# Mutating a minibinder against ribosomal protein eL30

A protein surface rich in loops poses a mixed chemical problem: its exposed backbone groups need hydrogen-bond partners, while the nonpolar side chains beside them favor shelter from water. The target here, large ribosomal subunit protein eL30 from Pentapetalae, presented such a site.

Target sequence: MVAAKKTKKTHESINSRLALVMKSGKFTLGYKTVLESLRSNKGKLIIIANNCPPLRKSEIEYYAMLAKVGVHHYNGNNVDLGTACGKYFRVCCLSIIDAGDSDIIKSIPGDH

Starting minibinder, 88 residues: SDEDDDPNVPITHEEFAELMQETGEAIMKGIRLAKRKGDRRAYRLLRRMLRTVMSIDVDDYESNEHKRILYRLKRKARRRLAQGLTVN

Predicted structure:
């Protein structure tokens, strides 16, 4: 109910919010650096593409649980997520360290 | 430049991501030009090259092999752009 209500309130796409993070915030892209951001307590929200390998996904979810960081499962594959980040390469997962001007953390706190 | 593209020289994660993005941008410029000119040979090659960039994991920034591949692809794309495409 709460997740549905938050989704209903924000009509802006997650892609729009991600683009603002890419312009004004701090982030890391990729599996290894996502894990490092969780181990160092820098990550605030994790986003995982729908085709992230299951082993990687499970490990990210585990570390996010330990760090009490939300995980959002992106409704697109790693090509879609890379494009949303403005990249010509695939992004299977990413960590938002500083949302900058974006309200992405408040609006999409994770569906973990 | 090509002379500065030594895969044995360590680069940061950010520099690797930048290399991937620059390579992808050059290839996409080539694809658009090849499509506009009807250069089917260049188009097919550049599409293959793009798939190769998209197969590389950004977390492999310490891999000399992946850096070597990216430097080669960037050079190939830029050469084709400079020559107006085809190159074999």
């Amino acid at each position: 109910m709460v997740a549905a209500k938050k989704t209903k309130k924000t009509h802006e796409s997650i892609n729009s919010r991600l683009a603002l993070v890419m312009k004004s915030g701090k982030f890391t892209l990729g599996y290894k650096t996502v894990l490092e951001s969780l181990r160092s307590n820098k990550g605030k929200l994790i986003i995982i593409a729908n085709n992230c390998p299951p082993l990687r996904k499970s490990e990210i979810e585990y570390y996010a649980m330990l760090a009490k960081v939300g995980v959002h499962h992106y409704n697109g594959n790693n090509v879609d997520l890379g494009t949303a980040c403005g990249k010509y390469f695939r992004v299977c997962c990413l960590s938002i360290i500083d949302a900058g001007d974006s309200d992405i953390i408040k609006s999409i706190p994770g569906d973990h | 430049s090509d002379e500065d593209d030594d895969p044995n020289v360590p680069i940061t994660h950010e520099e690797f991501a930048e290399l991937m993005q620059e390579t992808g941008e050059a290839i996409m410029k080539g694809i658009r030009l090849a499509k506009r000119k009807g250069d089917r040979r260049a188009y097919r090659l550049l599409r293959r090259m793009l798939r190769t960039v998209m197969s590389i994991d950004v977390d492999d920034y310490e891999s000399n092999e992946h850096k070597r591949i990216l430097y080669r692809l960037k050079r190939k794309a830029r050469r084709r752009l400079a020559q107006g495409l085809t190159v074999n």

All structures and outcomes described here were predicted by computation, and none was measured. Each mutant was made from, and compared with, the best binder so far, called the working design.

## H to T at position 13

H13, in the binder's first helix, hydrogen-bonded to the backbone of target L29 and rested against target T33. The predicted affinity with threonine there showed a large decline from the working design. No reliable pose emerged, leaving the cause uncertain, and the mutation was set aside.

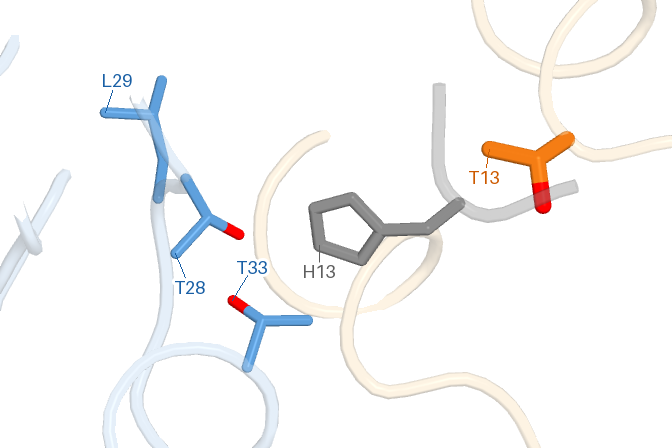
H to T at position 13 on the earlier pose, with the old side chain gray, the new one orange, and target T28, L29 and T33 blue. Only one of the repeated predictions is pictured each time, with dashes for its possible hydrogen bonds; some don't hold up in repeat predictions, and the text doesn't count them.

## M to Y at position 20, G to Y at position 24, M to W at position 54

Binder M20 lay against target F89, G24 grazed target Y88, and the backbone of M54, in the second helix, hydrogen-bonded to target R90. Modeling suggested that making all three aromatic loosened binding. The mutant could not be placed with confidence. Crowding was plausible, but no single mutation could be blamed.

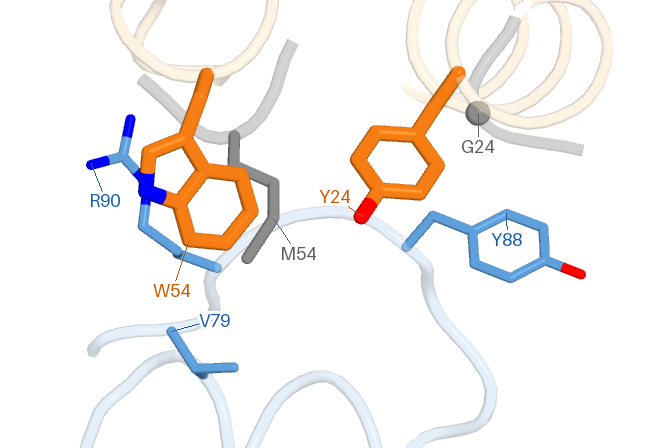
M to W at position 54 and G to Y at position 24, with target V79, Y88 and R90.

## H to W at position 13

Tryptophan replaced the binder histidine that met target L29 and T33. The predicted effect on binding was strongly unfavorable. There was no dependable pose, though the larger ring may have fitted poorly so near the target backbone.

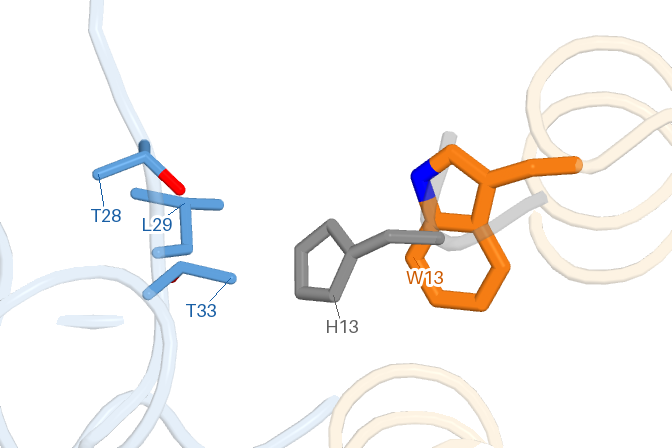
H to W at position 13 on the earlier pose, with target T28, L29 and T33.

## H to N at position 13, Q to Y at position 21, M to D at position 54

Binder Q21 hydrogen-bonded to the backbone of target G86 and Y88 and lay against K87 and Y88. It was mutated along with H13, which met target L29 and T33, and M54, which met target R90. When it came to this combination, predicted binding got far worse. The pose was uncertain, and the three effects could not be separated.

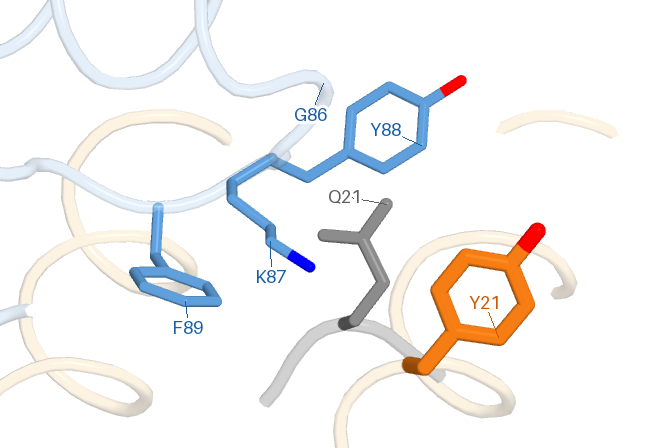
Q to Y at position 21 on the earlier pose, with target G86, K87, Y88 and F89.

## Q to E at position 21

Glutamate replaced the similarly shaped binder glutamine that bonded to target G86 and Y88. In silico, the mutation lowered affinity sharply, and no trustworthy pose remained. Glutamine's amide can donate hydrogen bonds to backbone carbonyls, whereas a charged carboxylate cannot, which probably accounted for the loss.

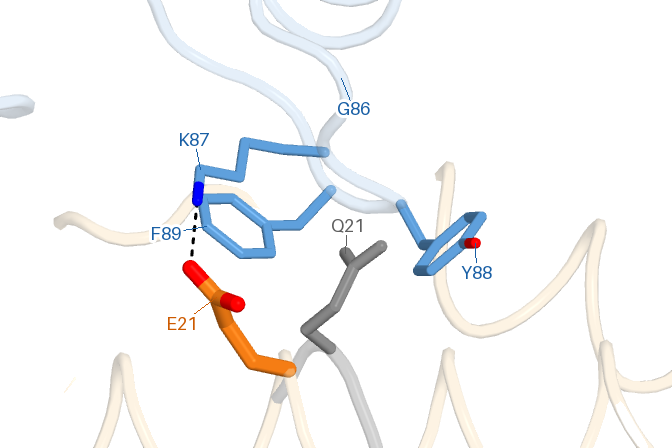
Q to E at position 21, with target G86, K87, Y88 and F89.

## M to V at position 20

Binder M20, which leaned on target F89, was shortened to valine. Predicted affinity showed an improvement over the working design. V20 still touched F89, and a compact side chain may have given up less freedom on binding than flexible methionine did. This mutant became the working design.

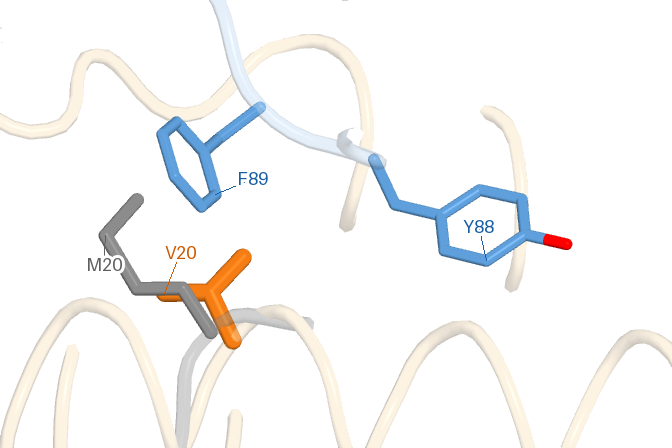
M to V at position 20, with target Y88 and F89.

## H to T at position 13, alongside V20

Binder H13 still met target L29 and T33 when threonine was tried in this background. Modeling suggested that the mutation greatly loosened binding. Again no reliable pose emerged, so V20 had evidently not made the histidine dispensable.

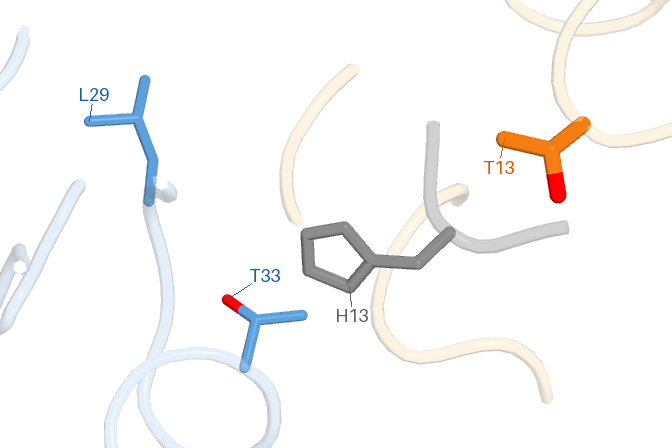
H to T at position 13 on the earlier pose, with target L29 and T33.

## M to R at position 54

In the working design, binder M54 rested against target Y88. Arginine there had essentially no predicted effect on binding.

R54 kept the Y88 contact and hydrogen-bonded to target T83 and, through its own backbone, to target R90. Binder V20 and Q21 gained contact with target Y88 and F89, respectively, while binder E25 lost Y88. The cost of taking arginine out of water may have offset the gains. The working design kept M54.

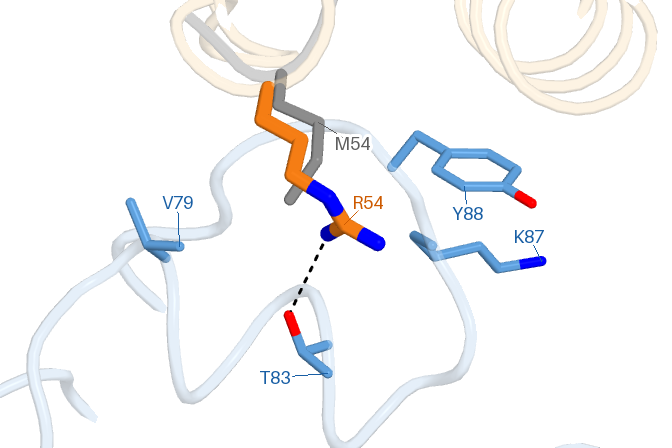
M to R at position 54, with target V79, T83, K87 and Y88.

## Y to P at position 61

Y61, in a binder loop, only brushed target K32. With proline in its place, predicted binding got far worse. P61 made no lasting contact with the target. Losing so light a touch hardly explained the result, and proline's restricted backbone may have distorted the loop.

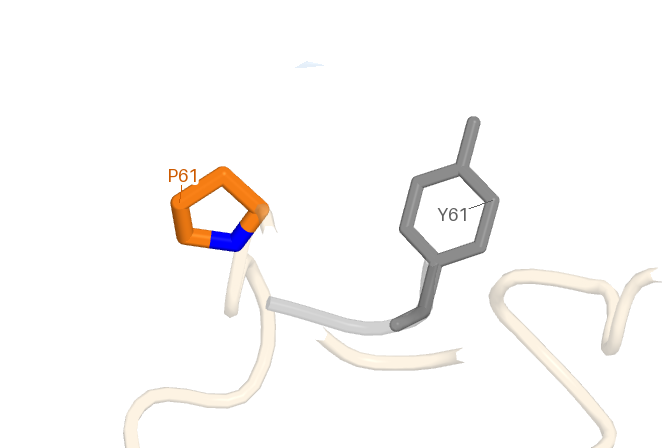
Y to P at position 61, with the old binder laid onto the new pose and no target residue near enough to draw.

## Q to L at position 21

Leucine replaced binder Q21, the partner of the target backbone at G86 and Y88. In silico, affinity fell steeply. No pose was convincing, but leucine's side chain cannot hydrogen-bond, so the result supported the inference that this position needed an amide.

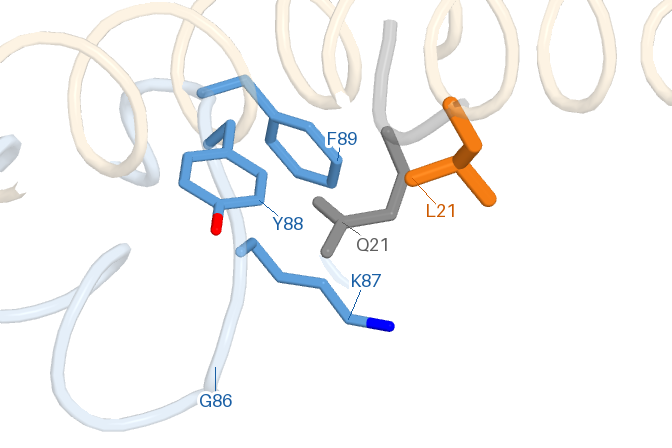
Q to L at position 21 on the earlier pose, with target G86, K87, Y88 and F89.

## D to L at position 57

Binder loop residue D57 made glancing contact with target R56, N78 and R90. Predicted affinity with leucine showed a large decline from the working design. The pose was unresolved, but a negative charge probably suited these positive and polar neighbors better than a hydrocarbon did.

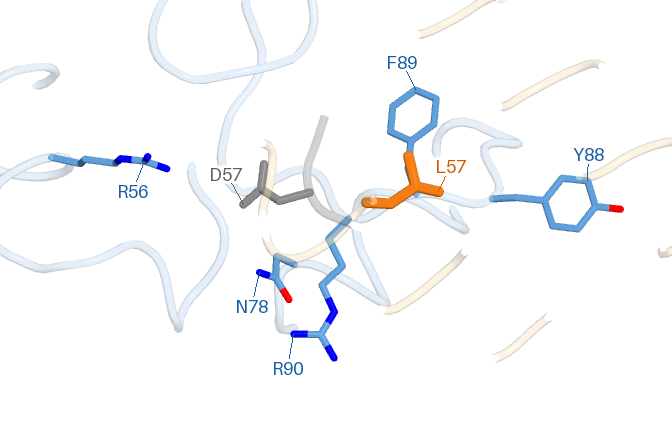
D to L at position 57 on the earlier pose, with target R56, N78, Y88, F89 and R90.

## H to T at position 13, V to M at position 20, M to R at position 54

Before these mutations, binder H13 met target L29 and T33, V20 touched target F89, and M54 touched target Y88. The modeled complex suggested that the three together tightened binding, and this mutant became the working design.

T13 kept the T33 contact without bonding to L29, M20 lay against F89, and the R54 backbone hydrogen-bonded to target R90. Elsewhere, binder D57 gained a hydrogen bond to target N78 and contact with R90, and binder V58 reached target L29.

Only R54 distinguished this sequence from the first mutant, which had fared very poorly. Arginine, neutral when tried alone, therefore seemed to make T13 workable, perhaps by seating the binder loop more closely. The effects of these mutations were not simply additive.

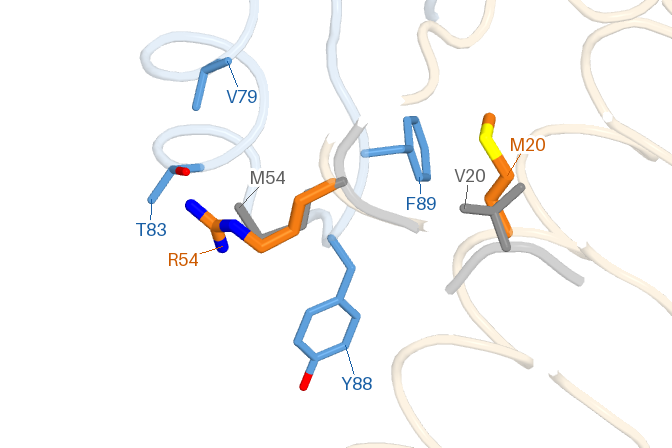
M to R at position 54 and V to M at position 20, with target V79, T83, Y88 and F89.

## E to Q at position 15

E15, in the binder's first helix, had no persistent contact with the target. Glutamine there was predicted to be favorable for binding. Q15 had no such contact either, so the interface did not explain the gain, although removing a negative charge might have acted indirectly. The mutation was carried forward.

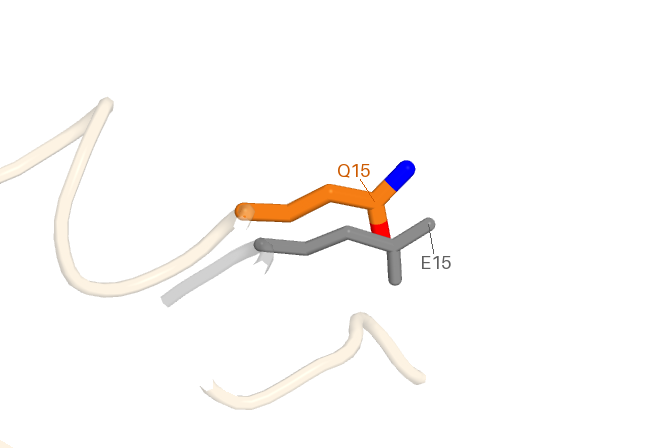
E to Q at position 15, with no target residue near enough to draw.

## T to N at position 13

Binder T13 sat against target T33. When it came to asparagine, predicted binding got worse. N13 kept that contact and even restored the hydrogen bond to the backbone of target L29, so the contacts did not account for the decline. That bond alone apparently did not decide which residue suited this position.

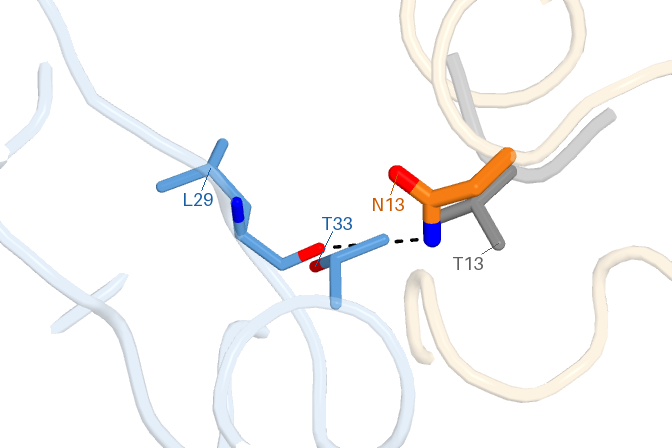
T to N at position 13, with target L29 and T33.

## V to Y at position 58

Binder V58 nestled against target L29 and F89, and its backbone hydrogen-bonded to that of target R90. In silico, tyrosine lowered affinity greatly.

Y58 touched target L29, G30 and F89 but lost the backbone bond. Binder T13, A17 and V53 also parted from target T33, F89 and Y88, respectively. The large ring probably wedged the two surfaces apart.

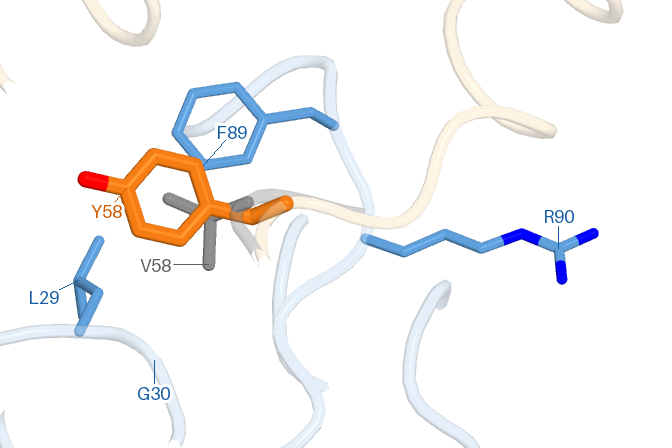
V to Y at position 58, with target L29, G30, F89 and R90.

## Y to Q at position 61

By now, binder Y61 both lay against target K32 and hydrogen-bonded to it. Predicted affinity with glutamine showed a decline from the working design. Q61 had no stable target contact, suggesting that a polar group could not substitute for the reach and flat surface of tyrosine.

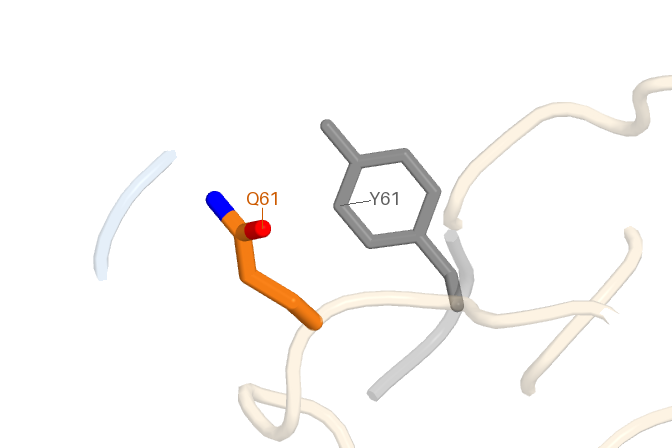
Y to Q at position 61, with the old binder laid onto the new pose and no target residue near enough to draw.

## Q to F at position 21

Binder Q21 still bonded to the backbone of target G86 and Y88 and touched K87 and Y88. The modeled complex suggested that phenylalanine greatly loosened binding.

F21 retained only the packing against Y88. Binder E25 gained a hydrogen bond to that tyrosine, while binder V53 lost contact with it. As with glutamate and leucine, the missing amide was the likely cause.

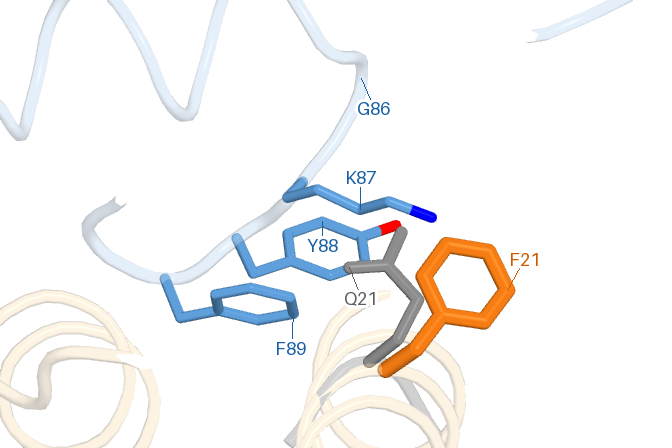
Q to F at position 21, with target G86, K87, Y88 and F89.

## The design with T13, Q15 and R54

The best design overall carried H to T at position 13, E to Q at position 15 and M to R at position 54, with position 20 back at methionine. It was predicted to bind far better than the start, through a confidently modeled interface.

Final sequence: SDEDDDPNVPITTEQFAELMQETGEAIMKGIRLAKRKGDRRAYRLLRRMLRTVRSIDVDDYESNEHKRILYRLKRKARRRLAQGLTVN

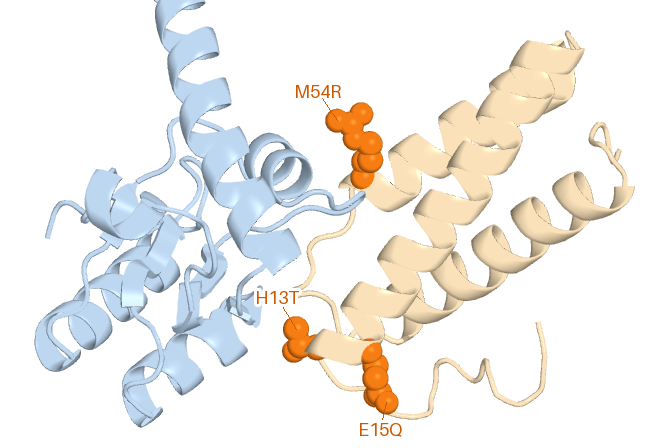
The whole final complex, with the target pale blue, the binder pale orange, and side chains that differ from the start as orange spheres.

## What eL30 wanted from a binder

The predictions favored a nonpolar cover for the target's aromatic loop residues. Binder A17, M20 and V58 met target F89, while binder E25, M28, L50 and V53 surrounded target Y88. Valine also served at position 20. The clearest preference was for glutamine at position 21, bonded to the target backbone at G86 and Y88.

In the binder loop, the predictions favored aspartate at 57 beside target N78 and R90, compact valine at 58, and tyrosine at 61 against target K32. The backbones of binder I56 and V58 paired with that of target R90. Binder D59 bonded to the backbone of target Y31 and formed a salt bridge with target R56, although it was never varied.

Position 13 depended on context: histidine was preferred alongside M54, and threonine succeeded only alongside R54. Neutral glutamine was favored over glutamate at 15. The predictions argued against acidic or hydrophobic replacements at 21, large aromatic rings at 13 and 58, leucine at 57, and proline or glutamine at 61.